# Mutations in a minibinder against a phage XkdN-like protein

The target was a phage XkdN-like protein from Enterococcaceae.

Target sequence: MNIKSFMMEVVGDTKEVKLDRFEEPFVIEAISETENDRLKKVHTTKRRSKAGNTVKDLDTDKYGDALLARCVKTPDLQDAELQGYYKTEGSATDTLKAMLLAGEYANLTKEVLELNGFNESEDELKEEVKD

Starting binder sequence: SLEEKLEERIENYKEAMERLKNWDPNSGEDFLDVVQDAWEEIEETKKVIQELFERMPELEDELLKIIEELEEADDEALEIREEVLNQ

Predicted complex (target, then binder):
């Protein structure tokens, strides 16, 4: 076994997503598991009862929104001019939601899930609820 | 500001943890209420962090470090609870 054969730069696949209202396509990129884990950690709540029981609860809606905003590379959702146009300064997530029709947002979400290999991972988005 | 709100929440959860660490039967405070207050202050601090995480991406590493500290405090509160209830 050659351990160096497993030493590869982590570069996510990219894909163009053409939304007809925009002259240029959106570009999305798959994320690393390290970054995915960071997003899950931020959006997971750990609650304890007076009896000492532990319940972990992933906010799947906020996690999904964060995942989508993190995977969009074009346009740059951190661009100050873009955020200013939509009046969503400081929030890439709010900027993306302000830019898109509901169907466009859903389409982009499906493309991001497919690019990351999460097609059957609707269960993965829900996995933290079981803990 | 949300940053000032976070600083206030951090002071509050740390004060709640100190009350828990210093609790004794003569304090006049119900032990399980002190434990619950500590967990509630930890949760409220995390809620502010979640809002900042969305709005201030340049602080993500710092915010994740605070989340780790909150999880450590949460575990410590559980440890104290178990130790007291088993005595």

All structures and binding outcomes below were computed predictions, not measurements.

(1) The starting binder received glutamate in place of Lys46, tyrosine in place of Glu54, glycine in place of Glu60 and glutamine in place of Leu64, which were predicted to impair binding severely. Originally, Glu60 paired with target Arg70, and Leu64 rested against target Arg38, Lys41 and Val42. Removing that charge and hydrophobic surface may have mattered, but the variant could not be placed reliably. The starting binder remained the working design.

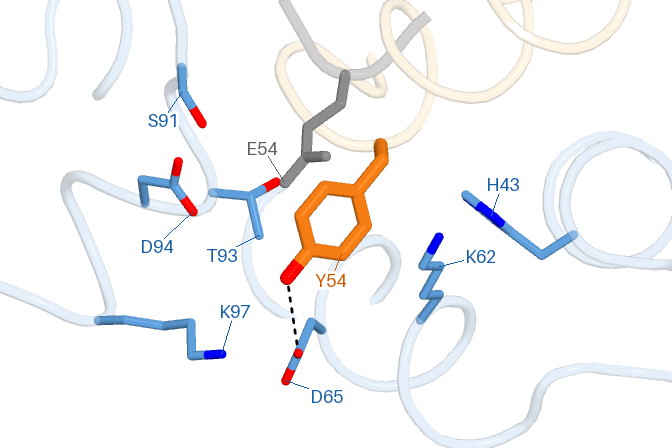
Tyrosine (orange) in place of Glu54 (gray), with target residues including His43, Lys62 and Asp94 in blue. Dashes in these pictures mark polar contacts in a single prediction; the description keeps to bonds found in a majority of the models.

(2) Glutamine in place of Glu43, aspartate in place of Glu54 and asparagine in place of Asp61 left predicted binding essentially unchanged. Glu54 had sat near the like-charged target Asp94, whereas the shorter aspartate hydrogen-bonded to target Ser91 and Thr93. Gln43 bonded to the backbone of target Lys46. Lost salt bridges to target Arg38 and Lys41 perhaps offset these gains, and the mutations were not kept.

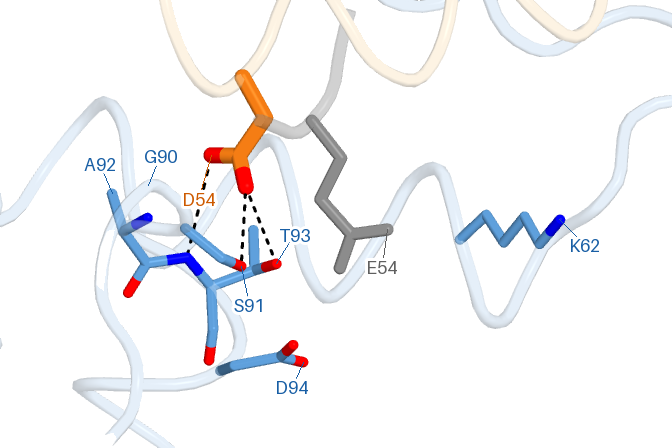
Aspartate in place of Glu54, with target Ser91, Thr93 and Asp94.

(3) Tyrosine in place of Phe53, tyrosine in place of Asp74 and threonine in place of Arg81 were predicted to impair binding greatly. Phe53 had covered target Val42, and Asp74 had formed a salt bridge with target Arg48, which a neutral tyrosine cannot reproduce. No dependable complex emerged to show which change mattered.

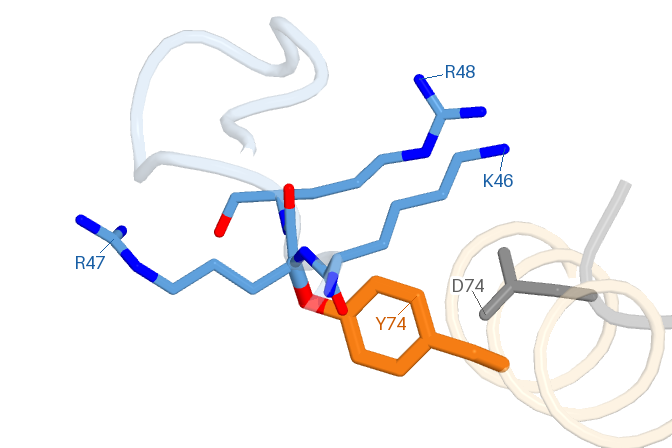
Tyrosine in place of Asp74, with target Lys46, Arg47 and Arg48.

(4) With glutamate in place of Asp61, alanine in place of Glu71 and glutamate in place of Asp74, predicted binding fell sharply. The aspartates, both on helix 3, had paired with target Arg38 and Arg48. Their charges were preserved and Glu71 had no stable partner, so the old contacts offered no clear explanation, and the new ones were uncertain.

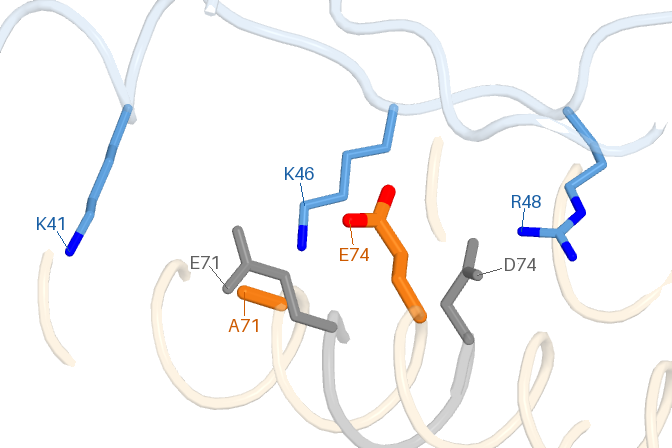
Glutamate in place of Asp74 and alanine in place of Glu71, with target Lys41, Lys46 and Arg48.

(5) Tyrosine in place of Trp39, tryptophan in place of Leu64 and threonine in place of Arg81 were predicted to impair binding markedly. Trp39 had lain against target Arg48. The variant's position was unresolved, but an indole may have been too bulky for the leucine's site beside target Val42.

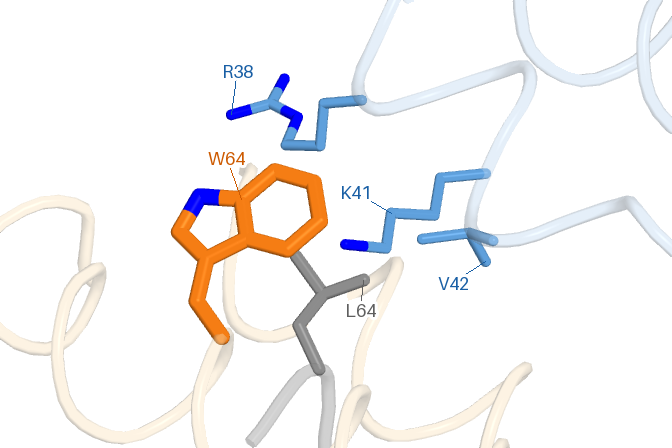
Tryptophan in place of Leu64, with target Arg38, Lys41 and Val42.

(6) This trial combined tyrosine in place of each of Gln36, Leu64 and Glu71 with threonine in place of Pro57. A large impairment of binding was predicted, without a trustworthy arrangement. Only Pro57, against target Gln78, and Leu64 had made steady contacts, so a ring at position 64 was again a possible cause.

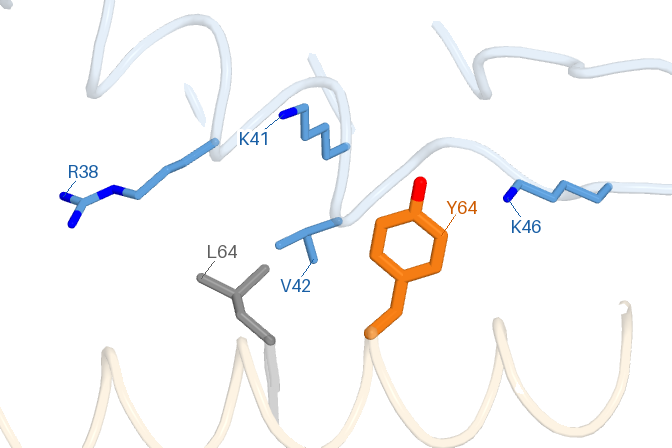
Tyrosine in place of Leu64, with target Arg38, Lys41 and Val42.

(7) Methionine in place of Phe53, tyrosine in place of Glu54, lysine in place of Glu60 and valine in place of Leu64 were predicted to impair binding. The binder shifted, with Met53 still on target Val42 and Tyr54 lying against target His43 and Lys62 and hydrogen-bonding to Asp65. However, salt bridges to target Arg70 and Lys41 disappeared, and the smaller Val64 reached only target Arg38. These losses along helix 3 apparently outweighed the gains.

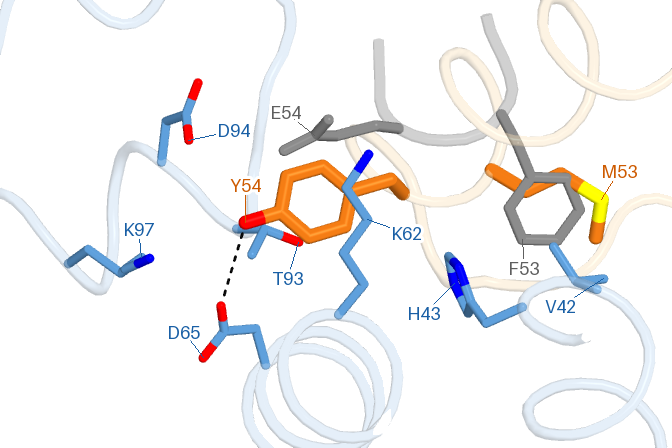
Tyrosine in place of Glu54 and methionine in place of Phe53, with target Val42, His43 and Asp65.

(8) Histidine in place of Phe53, asparagine in place of Glu54 and alanine in place of Arg55 were predicted to improve binding greatly. His53 preserved the ring contact with target Val42 and added a hydrogen bond to target His43, which phenylalanine's ring could not supply. Asn54 removed the negative charge near target Asp94, and its backbone bonded to target Thr93. Where Arg55 had only grazed target Gly90, Ala55 settled against target Ser91 and bonded backbone to backbone with target Ala92. Binder Gln50 also gained packing against target His43 and Lys62, although Glu60 lost target Arg70. Smaller, neutral residues probably let the end of helix 2 sit closer, but no mutation was tested alone. All three entered the working design.

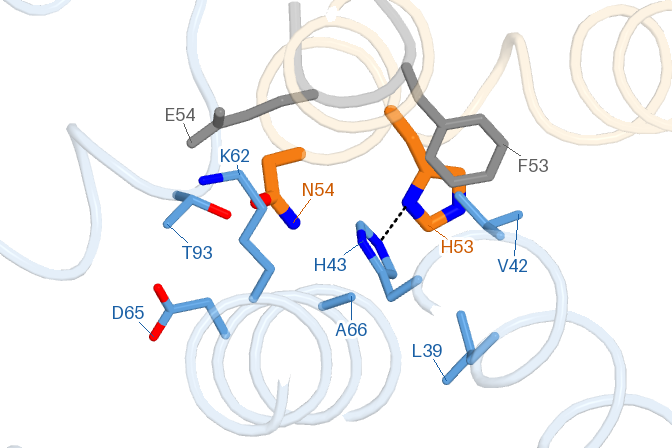
Asparagine in place of Glu54 and histidine in place of Phe53, with target Val42, His43 and Thr93.

(9) Serine in place of Ala55, glycine in place of Glu58 and glutamine in place of Glu71 brought a steep predicted loss of binding. In the new working design, Glu58 hydrogen-bonded to target Gln78 and Glu71 paired with target Lys41. Removing both carboxylates was a plausible cause, though the new contacts could not be established.

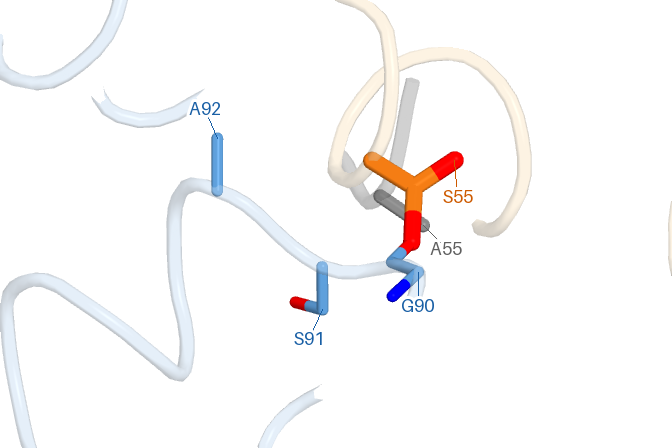
Serine in place of Ala55, with target Gly90, Ser91 and Ala92.

(10) Glutamine in place of Asn54, with lysine in place of both Leu64 and Glu71, was predicted to impair binding severely. Leu64 and Glu71 had both contacted target Lys41, close to target Arg38. No reliable complex was obtained, but this positive patch would be expected to repel added lysines.

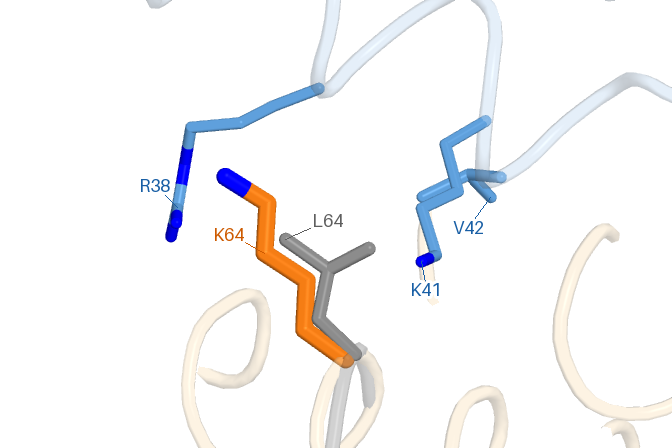
Lysine in place of Leu64, overlaid on the earlier pose, with target Arg38, Lys41 and Val42.

(11) The binder received phenylalanine in place of Met56, asparagine in place of Leu64, leucine in place of Ile67 and arginine in place of Leu78. Predicted binding was far weaker and the placement uncertain. Leu64 and Ile67 had covered target Val42, and Leu78 had brushed target Arg48, suggesting both lost hydrophobic packing and new charge repulsion.

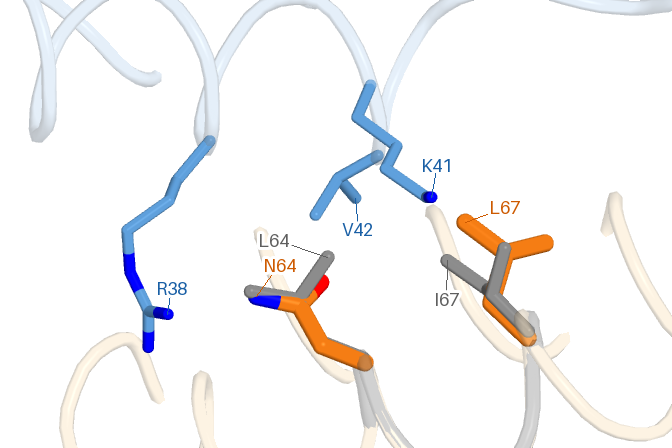
Asparagine in place of Leu64 and leucine in place of Ile67, overlaid on the earlier pose, with target Arg38, Lys41 and Val42.

(12) Glutamine in place of Glu51, aspartate in place of Asn54, lysine in place of Ile67 and glutamate in place of Asp74 were predicted to impair binding heavily. Ile67 had provided a nonpolar contact with target Val42, and Asp74 had bridged target Lys46 and Arg48. Charging the former, lengthening the latter or restoring an acid at position 54 could each have contributed; the geometry was unresolved.

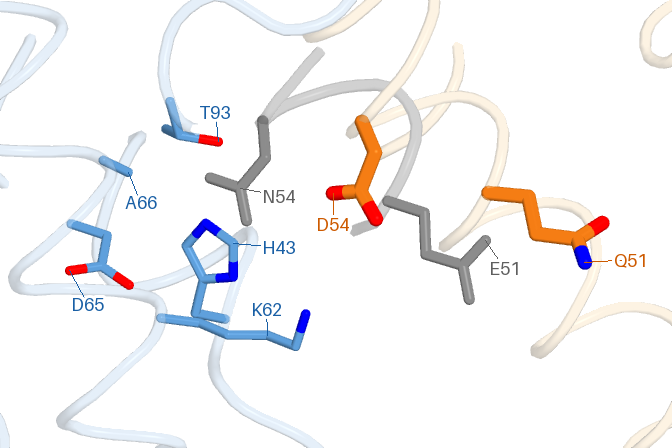
Aspartate in place of Asn54 and glutamine in place of Glu51, with target Lys62, Asp65 and Thr93.

(13) With glutamine in place of Pro57 and glycine in place of both Glu60 and Asp74, a large impairment of binding was predicted. Pro57 had rested on target Ala92, and Glu60 had paired with target Arg38. The glycines removed salt-bridging side chains and may have loosened helix 3, although no dependable structure confirmed this.

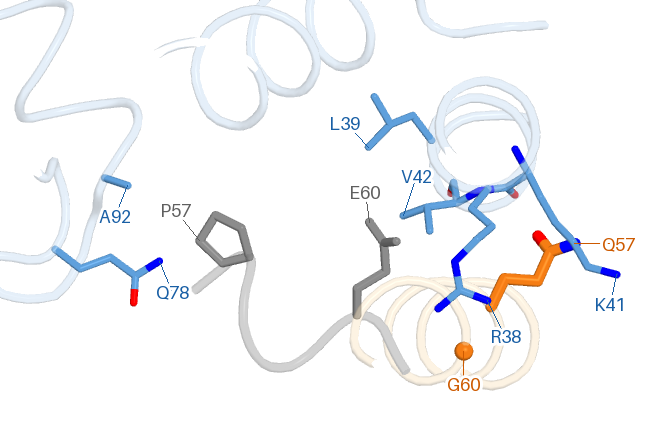
Glutamine in place of Pro57 and glycine in place of Glu60, overlaid on the earlier pose, with target Arg38 and Ala92.

(14) Tyrosine in place of Gln50, serine in place of Asn54, arginine in place of Glu58 and aspartate in place of Glu71 were predicted to impair binding greatly. Gln50 had fitted among target Val42, His43 and Lys62 while hydrogen-bonding to target Thr45. A rigid ring may have suited that site poorly, but the variant's contacts were indeterminate.

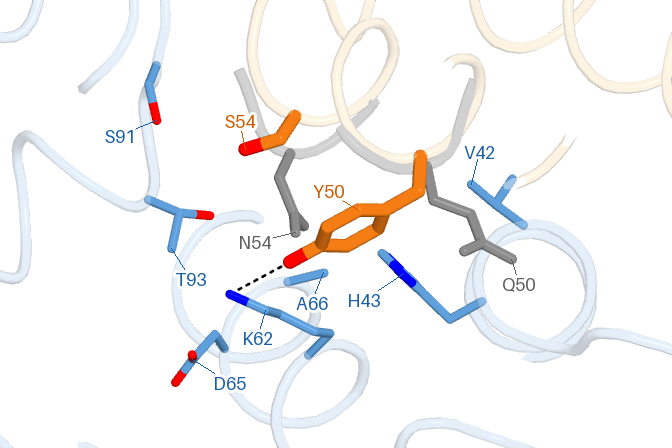
Tyrosine in place of Gln50 and serine in place of Asn54, with target His43, Lys62 and Thr93.

(15) Proline in place of Glu51, isoleucine in place of Ala55 and arginine in place of Pro57 sharply impaired predicted binding, leaving no credible placement. Ala55 and Pro57 had lain against the target loop at Ser91 and Ala92. Larger residues might have disturbed that fit, and Pro51 could have distorted helix 2.

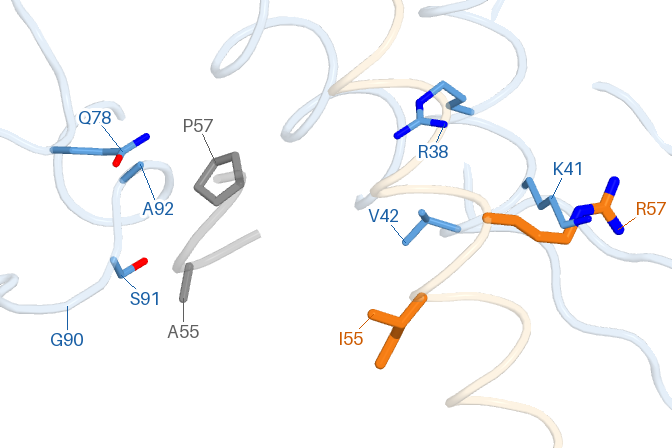
Arginine in place of Pro57 and isoleucine in place of Ala55, overlaid on the earlier pose, with target Ser91 and Ala92.

(16) Alanine in place of Glu43, glutamate in place of Lys46, asparagine in place of Gln50 and lysine in place of Glu60 were predicted to impair binding severely. Binder Lys46 had bonded to the backbone of target Thr44. The new arrangement was unreliable, but Asn50 may have fallen short of glutamine's partners, and Lys60 may have repelled target Arg38.

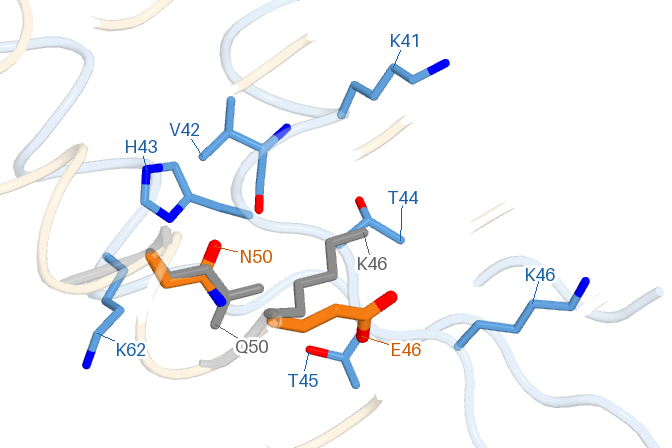
Asparagine in place of Gln50 and glutamate in place of Lys46, overlaid on the earlier pose, with target His43, Thr44 and Thr45.

(17) This trial introduced tyrosine in place of Gln50, alanine in place of Asn54, leucine in place of Pro57 and arginine in place of Glu68. Predicted binding dropped steeply, with no settled orientation. Glu68 had lacked a steady partner, so disruption of the other residues' contacts around target His43, Ala92 and Thr93 seemed the likelier explanation.

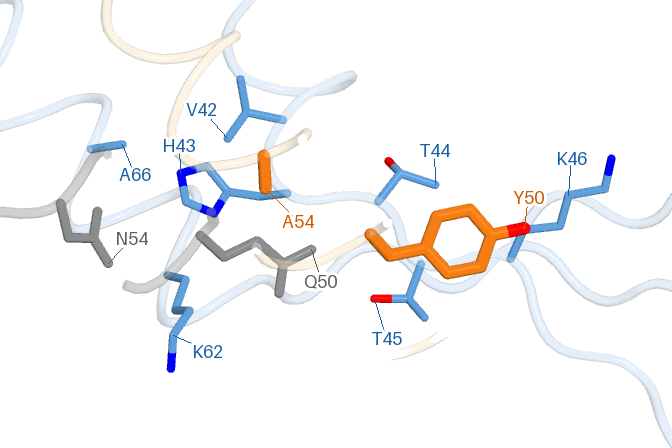
Tyrosine in place of Gln50 and alanine in place of Asn54, overlaid on the earlier pose, with target Val42, His43 and Lys62.

(18) Lysine in place of both Glu41 and Glu72, with glutamate in place of both Lys46 and Leu78, was predicted to improve binding. Glu78 turned a glancing contact with target Arg48 into packing and a salt bridge. Binder position 46 exchanged its bond to the backbone of target Thr44 for one to the backbone of target Lys46, and lay against target Thr45. Gln50 left target Val42 and hydrogen-bonded to target His43, while neither new lysine made steady contact. The acids probably complemented this basic stretch of the target, though their effects were not isolated. All four mutations joined the working design.

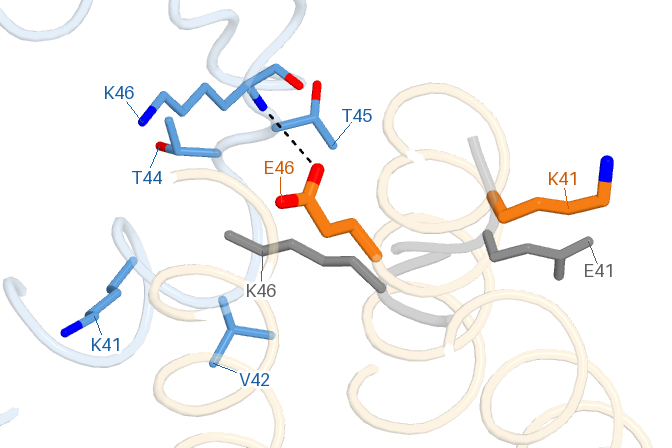
Glutamate in place of Lys46 and lysine in place of Glu41, with target Thr44, Thr45 and Lys46.

(19) Valine in place of Ile49, glutamate in place of Gln50, arginine in place of Ala55 and aspartate in place of Met56 were predicted to impair binding greatly. Gln50 had bonded to target His43, and Ala55 had fitted against target Ser91. Charged replacements may have upset both sites, but the variant could not be positioned with confidence and was discarded.

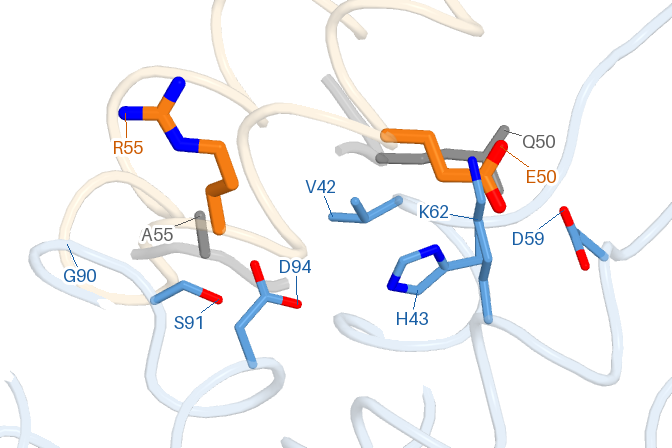
Glutamate in place of Gln50 and arginine in place of Ala55, with target His43, Lys62 and Ser91.

The best design carried the mutations of trials 8 and 18. It had a confidently modelled interface and was predicted to bind far better than the starting binder.

Final sequence: SLEEKLEERIENYKEAMERLKNWDPNSGEDFLDVVQDAWEKIEETEKVIQELHNAMPELEDELLKIIEELEKADDEAEEIREEVLNQ

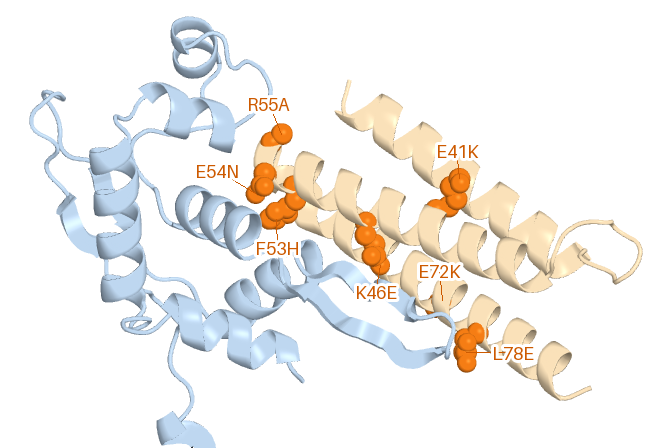
The final complex, with the target pale blue, the binder pale orange and side chains that differ from the start as orange spheres.

On binder helix 2, the predictions favored Gln50 and His53, which combined packing with hydrogen bonds to target His43. They also favored the compact, neutral Asn54 and Ala55, whose backbones bonded to target Thr93 and Ala92. On helix 3, they favored Pro57 against target Ala92 and the aliphatic Leu64 and Ile67 over target Val42. Acids matched the target's basic surface: binder Glu60 and Asp61 met target Arg38, Glu71 met target Lys41, Asp74 and Asp75 met target Lys46 and Arg48, and Glu78 joined Trp39 at target Arg48.

The predictions disfavored variants that replaced Leu64 with aromatic, polar or smaller residues, removed the charge of Glu60, or altered Gln50, Pro57, Glu71 or Asp74, even conservatively. These preferences remained inferences because mutations were always made in groups: glutamate in place of binder Lys46 appeared in two variants with severely impaired predicted binding, and also in the best design.